Designing a small binder for a Roadblock/LAMTOR2 domain

How does a small protein grip a surface that is partly oily and partly charged? The target, a Roadblock/LAMTOR2 domain-containing protein from unclassified Acidobacteriota, offers nonpolar helix side chains, a strand edge with backbone groups available for hydrogen bonding, and nearby glutamates and lysines. A partner must make up for the water it displaces from each.

Target sequence: MKIEERFQDILDKVRDLGAIMLLDKEGEMILMAKKAELDDYDVELFGAQMAVLLAKEIEEKNMNFLFLKGEGGSSATLLLEHHYFLSMYFTGRSFAGYAEKWMEELATHVNEEFF

Starting binder, 73 residues: HAITREELRIALERQGAASHRETYGDLVEVTRVRNATPEELEDPDAPELINETVPITPEELAAEMLEVVERNA

Here is the predicted structure of the unmutated complex.
Amino acid sequence: MKIEERFQDILDKVRDLGAIMLLDKEGEMILMAKKAELDDYDVELFGAQMAVLLAKEIEEKNMNFLFLKGEGGSSATLLLEHHYFLSMYFTGRSFAGYAEKWMEELATHVNEEFF
Amino acid sequence: HAITREELRIALERQGAASHRETYGDLVEVTRVRNATPEELEDPDAPELINETVPITPEELAAEMLEVVERNA
């Protein structure tokens, strides 16, 4: 299964998941899957913001994973091999256990198949 | 299309806090997950991953991102 098809499959299965983003070290969008109501530019801007924030955390605090949670939405971003990032945006409260499991599974596939 | 560093800086300066408030709400819980240090792992009950959660405002989140963008400019 192609990585883009995996992104869409996960997006279809997880109700509160609005977007899945694969980003390079500089925060440029490599692959994206998103719900139709979201704007492409807003998702690209979101991804760039997460990449900047996580890159700082890696350098200063040896961080591998960043989770932002609010009443309206949440996001999760993690470091992949070769300084890429995988980021997810959720429109509601994520069910943390399931969200983390989906992210870890997807990260494994991306690391094996994309690189 | 690629988001340039200048576009990101301008967006954060002009609308960053408002955008974060629209996305997350009035308070953002930021959880940073790091690996435990070798010293921390000496305790057999210590977890391998350390979660550190800090609540911040959309304004603080935007400021933190802007600081990084400006530092690297």

All structures here are computed, and every verdict on binding comes from a prediction of the interface, not a measurement. Each candidate changes the binder, starting from the best design so far, and is compared with it.

1. Q: What happens if valine 68 goes to tyrosine? A: By the model, binding is about as likely as before. In the binder's third helix, Val68 rests against the target's Val52 and Lys56, and the ring also reaches Ala55. The wider contact brings no clear benefit, and the change is not kept.

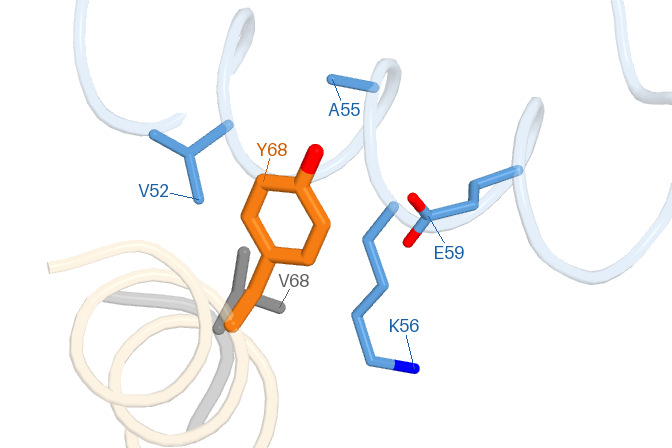
Valine 68 to tyrosine near target Val52, Ala55, Lys56 and Glu59, with the old side chain gray, the new one orange and target residues blue. Only one of the repeated predictions is pictured each time, with dashes for its possible hydrogen bonds; some don't hold up in repeat predictions, and the text doesn't count them.

2. Q: What about asparagine 35 to aspartate, in the binder's first strand? A: The predicted chance of binding hardly moves. Asn35 only brushes the target's Asn62 and Asn64, and aspartate finds no lasting partner, so little seems at stake. Asparagine stays.

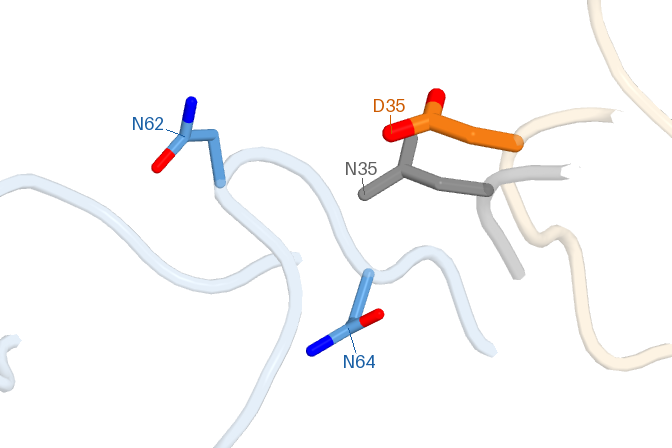
Asparagine 35 to aspartate near target Asn62 and Asn64.

3. Q: How does that strand respond to valine 33 to alanine with arginine 34 to proline? A: The model rates binding about equally likely. Ala33 keeps the backbone hydrogen bonds to the target's Asn64 and Phe65, and Pro34 lies against target Met63 as arginine does. The backbone may matter more here than the side chains. Neither change is adopted.

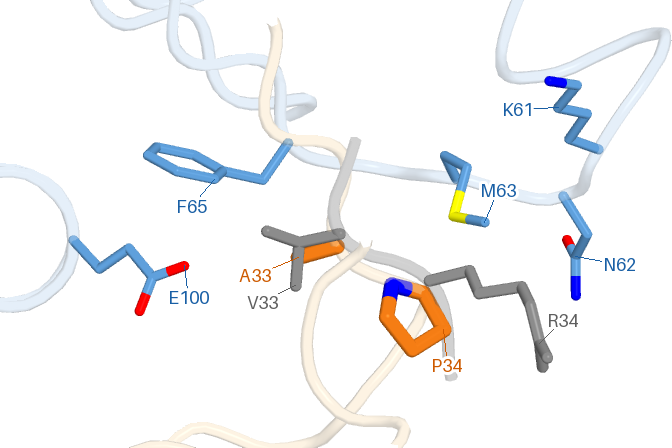
Valine 33 to alanine and arginine 34 to proline near target Lys61, Asn62, Met63 and Phe65.

4. Q: What follows from leucine 27 to valine, glutamate 29 to lysine and glutamate 64 to arginine? A: This candidate is less likely to bind, by the model, and is dropped. Loop position 27 remains marginal, and strand position 29 keeps its backbone bond to target Lys69, though it now shares that residue's charge. In the third helix, Arg64 pairs with target Glu57, giving up the salt bridge to Lys56 and contact with Leu53. Either charge reversal could be responsible.

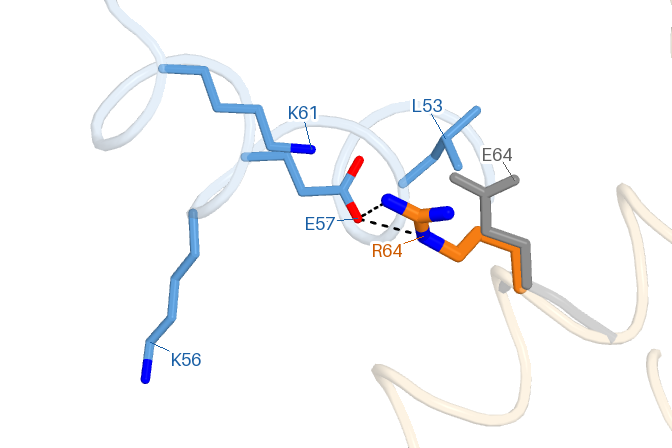
Glutamate 64 to arginine near target Leu53, Lys56, Glu57 and Lys61.

5. Q: What does glutamate 7 to glutamine do in the binder's first helix? A: It leaves the modelled likelihood of binding about level. Glu7 grazes the target's Tyr41 and glutamine has no stable contact, suggesting a peripheral position. Glutamate remains.

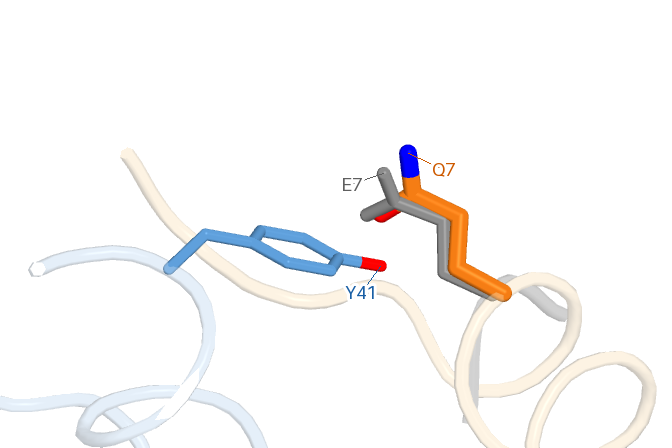
Glutamate 7 to glutamine near target Tyr41.

6. Q: And histidine 20 to isoleucine, further along that helix? A: Binding is neither more nor less likely, by the model. Both side chains merely skim target Gln49, while the binder's Ile3 loses touch with target Leu45. The nonpolar replacement finds little to cover and is set aside.

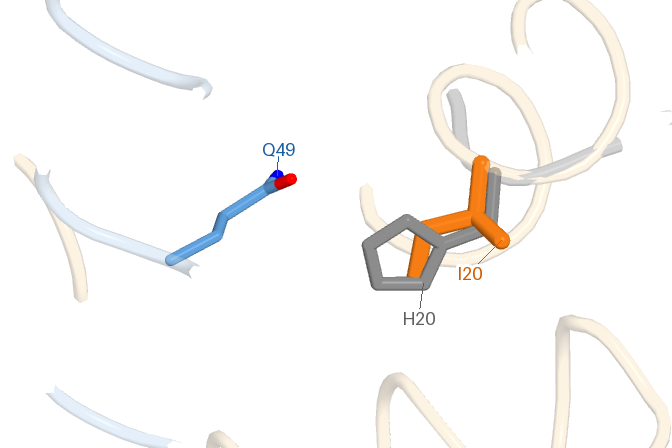
Histidine 20 to isoleucine near target Gln49.

7. Q: What comes of glutamate 67 to glutamine, in the third helix? A: The model sees much the same chance of binding. Glu67 forms a salt bridge with target Lys56, which glutamine scarcely reaches. Such a bridge may be worth little when water competes for both charges. The change is not kept.

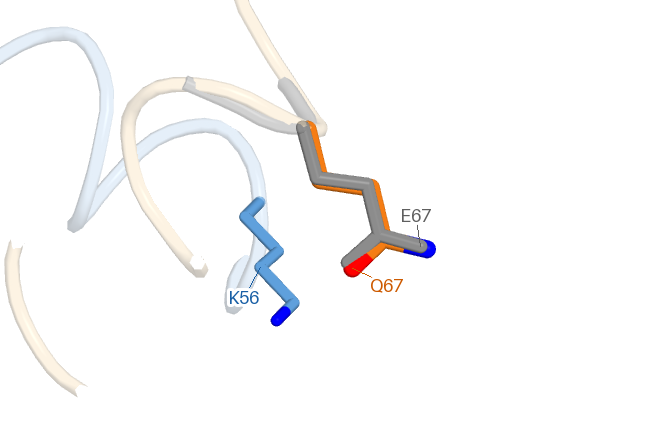
Glutamate 67 to glutamine near target Lys56.

8. Q: How do threonine 23 to phenylalanine and arginine 32 to valine fare? A: Together they leave predicted binding about as likely. In the first helix, Phe23 retains the backbone bond to target Gly73 and contact with Tyr89, and spreads onto Ser74 and Phe90. On the strand, Val32 still meets target Met63 but loses arginine's salt bridge to Glu57. Gain and loss may cancel, or both may be small. Neither goes forward.

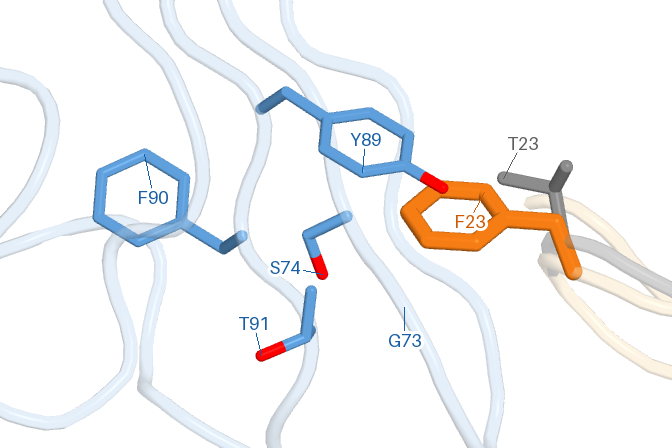
Threonine 23 to phenylalanine near target Gly73, Ser74, Tyr89 and Phe90.

9. Q: Where does glutamate 64 to glutamine lead? A: To a candidate about as likely to bind, by the model, so glutamate stays. The salt bridge to target Lys56 goes and contact with Leu53 fades, but the unfavorable closeness to Glu57 also ends. Losing this bridge alone therefore seems unlikely to explain candidate 4.

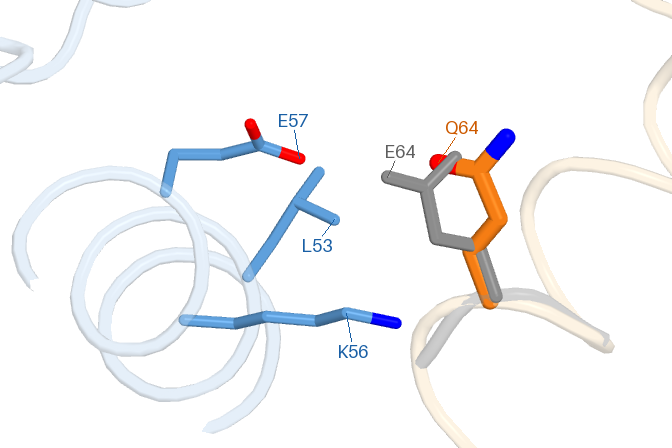
Glutamate 64 to glutamine near target Leu53, Lys56 and Glu57.

10. Q: What if glutamate 29 goes to arginine and valine 30 to serine? A: Binding becomes far less likely, by the model, and the pair is discarded. Beforehand, Glu29 bonds through its backbone to target Lys69 and Val30 covers target Leu68. Afterwards the binder cannot be placed reliably, so new contacts are unknown. Serine is small, polar and less suited to strands, and arginine might repel Lys69; either could contribute.

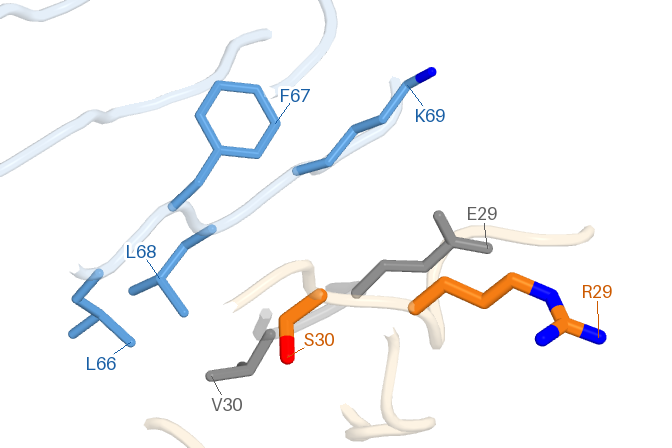
Glutamate 29 to arginine and valine 30 to serine near target Leu66, Phe67, Leu68 and Lys69.

11. Q: What is the effect of valine 28 to alanine, on the same strand? A: The model finds binding less likely, so valine stays. Val28 sits against target Leu68, whereas alanine only brushes Lys69 and Gly70. The binder's Tyr24 also loses its backbone bond to target Gly72. Valine's branched side chain probably both shields Leu68 and steadies this corner.

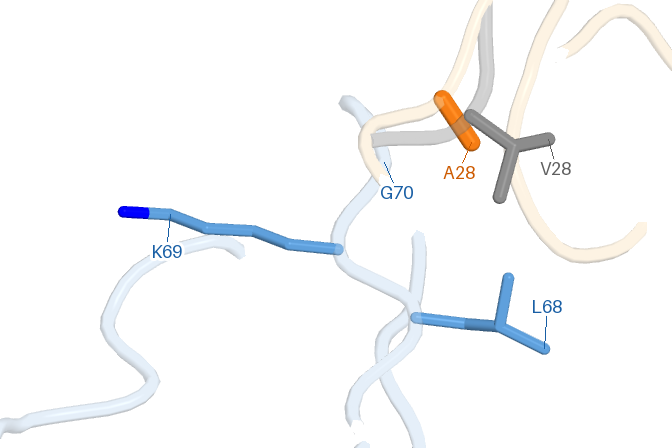
Valine 28 to alanine near target Leu68, Lys69 and Gly70.

12. Q: What about alanine 11 to phenylalanine, in the first helix? A: This candidate is more likely to bind, by the model, and becomes the best design so far. Alanine touches target Leu45, while the ring covers both Leu45 and Gln49, and the binder's His20 gains a hydrogen bond to Gln49. The larger side chain plausibly fills spare room against the target's helix.

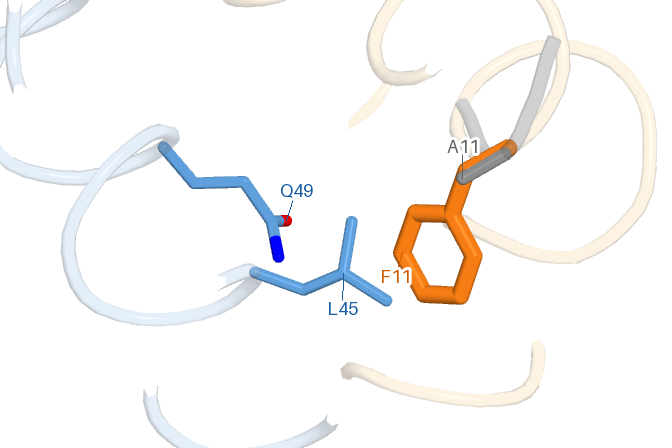
Alanine 11 to phenylalanine near target Leu45 and Gln49.

13. Q: What happens with threonine 23 to isoleucine, valine 30 to tyrosine and valine 68 to tyrosine? A: The predicted likelihood of binding rises, and all three are carried forward. Ile23 adds target Phe46 to its contacts. Tyr30 extends beyond target Leu68 to Leu53 and Leu66 and hydrogen-bonds to Glu57, while Tyr68 adds Ala55 and a hydrogen bond to Glu59. A ring tipped with a hydroxyl suits oily patches bordered by acids. No single change can be credited, though, and Tyr68 alone makes little difference in candidate 1.

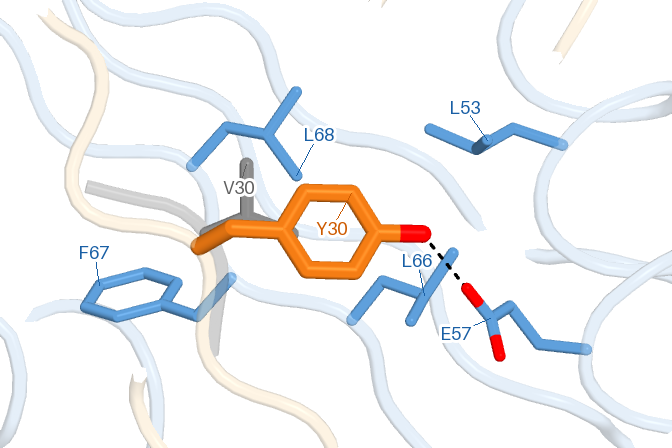
Valine 30 to tyrosine near target Leu53, Glu57, Leu66 and Leu68.

14. Q: How does the design respond to arginine 32 to valine with tyrosine 68 to valine? A: It is less likely to bind, by the model, and neither change is kept. Val32 loses the salt bridge to target Glu57 and contact with Leu66; Val68 loses target Ala55 and the bond to Glu59. Both substitutions at these positions look neutral in earlier settings, so their value may depend on their neighbors.

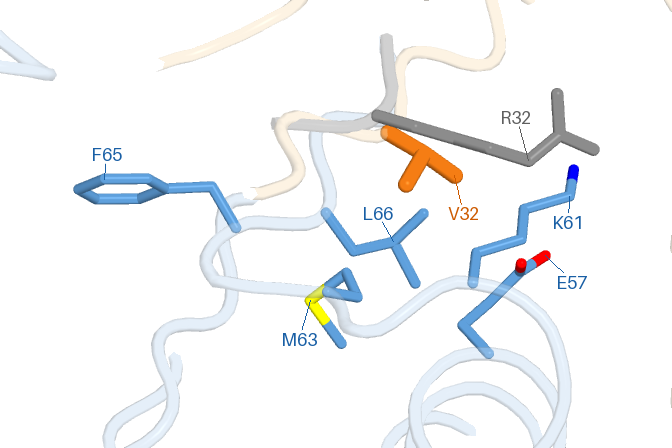
Arginine 32 to valine near target Glu57, Lys61, Met63 and Leu66.

15. Q: And arginine 32 to valine, glutamate 67 to aspartate and tyrosine 68 to valine together? A: Again the model judges binding less likely, and the candidate is dropped. The same contacts go at positions 32 and 68. Asp67 avoids glutamate's closeness to target Glu60 but finds no partner, and the binder's Arg71 loses its bridges to target Glu59 and Glu60. Aspartate offers no evident rescue.

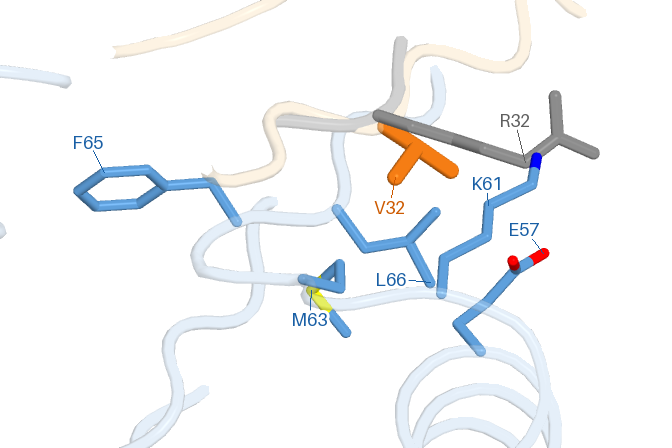
Arginine 32 to valine near target Glu57, Met63, Phe65 and Leu66.

16. Q: What results from leucine 12 to alanine, leucine 27 to valine and glutamate 29 to aspartate? A: The modelled chance of binding falls steeply, so none is retained. In the first helix, Ala12 no longer reaches target Gln49. Val27 stays marginal, and Asp29 keeps the backbone bond to target Lys69 but stops lying against it. The binder's Tyr30 also loses target Leu53. Shorter side chains may loosen helix and strand together, but the blame cannot be divided.

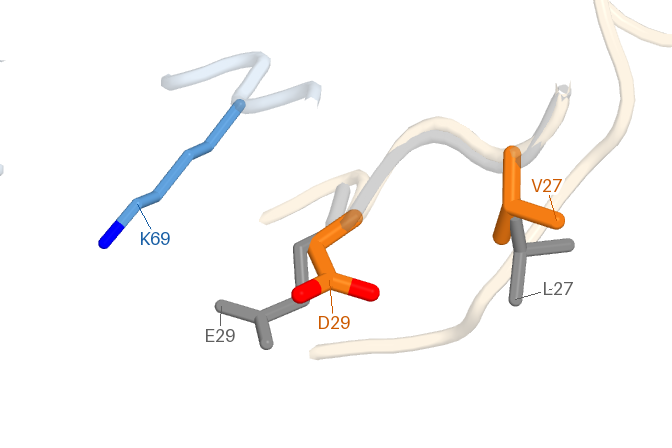
Glutamate 29 to aspartate and leucine 27 to valine near target Lys69.

17. Q: What does glycine 16 to alanine do in the first helix? A: By the model, binding is about equally likely. Glycine has no stable contact, and the added methyl just grazes target Gln49. The binder's Tyr24 gains target Phe46 while its Leu12 loses Gln49, perhaps an even trade. Glycine stays.

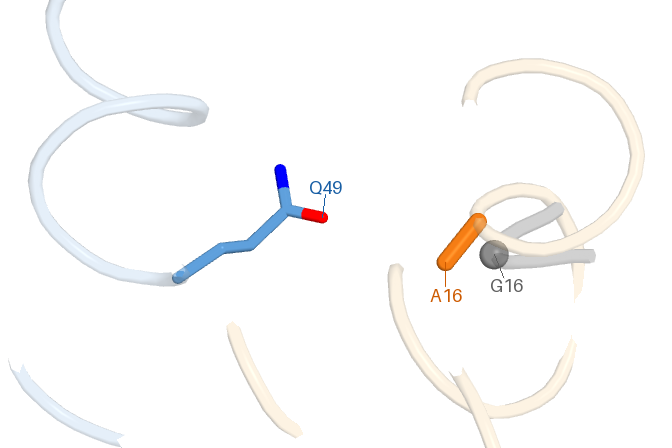
Glycine 16 to alanine near target Gln49.

18. Q: What comes of histidine 20 to leucine with leucine 49 to asparagine? A: Binding is more likely, by the model, making this the best design so far. Leu20 gives up histidine's hydrogen bond to target Gln49, and Asn49, in the binder's second strand, loses a faint contact with target Glu100. These contacts do not explain the gain. It may be indirect: the binder's Glu52 now bridges to target Lys61 and meets Met63, and its Tyr24 reaches Phe46.

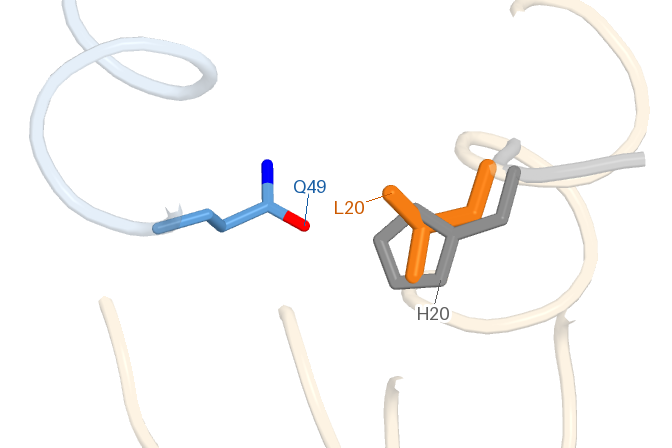
Histidine 20 to leucine near target Gln49.

19. Q: What happens if threonine 31 goes to asparagine, in the first strand? A: The candidate is far less likely to bind, by the model, and threonine stays. Thr31 lies against target Phe67 and bonds to its backbone; asparagine holds no stable contact, and the binder shifts position. Threonine's branched side chain favors strand geometry, so replacing it may disturb the pairing.

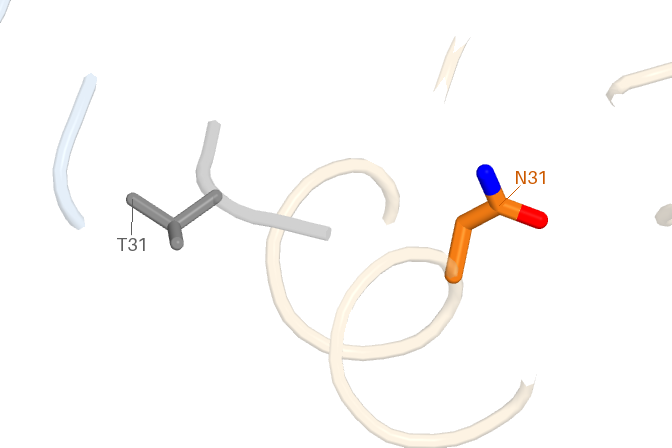
Threonine 31 to asparagine, with the old binder laid onto the new pose and no target residue close enough to draw.

The best design overall is candidate 18, which carries Phe11, Leu20, Ile23, Tyr30, Asn49 and Tyr68. By the model, it has a confident interface and is far more likely to bind than the starting design.

Final sequence: HAITREELRIFLERQGAASLREIYGDLVEYTRVRNATPEELEDPDAPENINETVPITPEELAAEMLEYVERNA

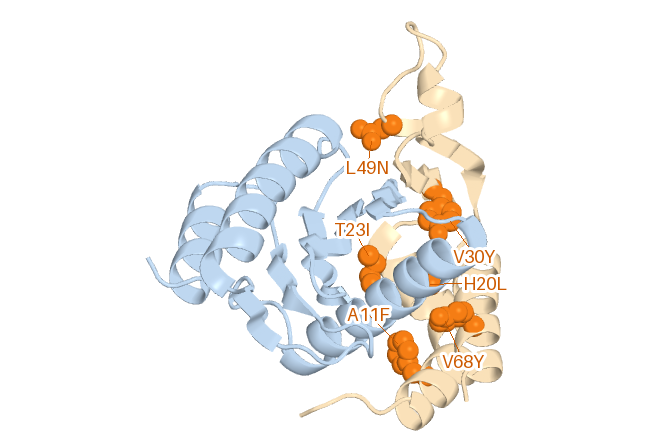
The final complex, with the target pale blue, the binder pale orange and side chains that differ from the start as orange spheres.

What does this target want from a binder? The predictions favor a strand whose backbone, at binder positions 29, 31 and 33, pairs with the target's Lys69, Phe67, Phe65 and Asn64. They favor branched Val28 and Thr31 on that strand, and a nonpolar or aromatic side chain at 30 over target Leu68. The binder's Tyr24, never varied, bonds to the adjoining target turn.

Against the target's helix, they favor a large nonpolar group at binder position 11, covering Leu45 and Gln49. Binder Ile23, Tyr30 and Tyr68 are favored as a group, as are Leu20 and Asn49, and in the improved design Arg32 and Tyr68 are worth keeping together, near target Glu57 and Glu59. The binder's acids at 7, 64 and 67 can each be neutralized with little predicted effect in the starting design.

The predictions argue against alanine at binder position 28 and asparagine at 31. They also disfavor the combinations that put serine at 30, shorten Leu12 or replace Glu29, although those changes are never tested alone.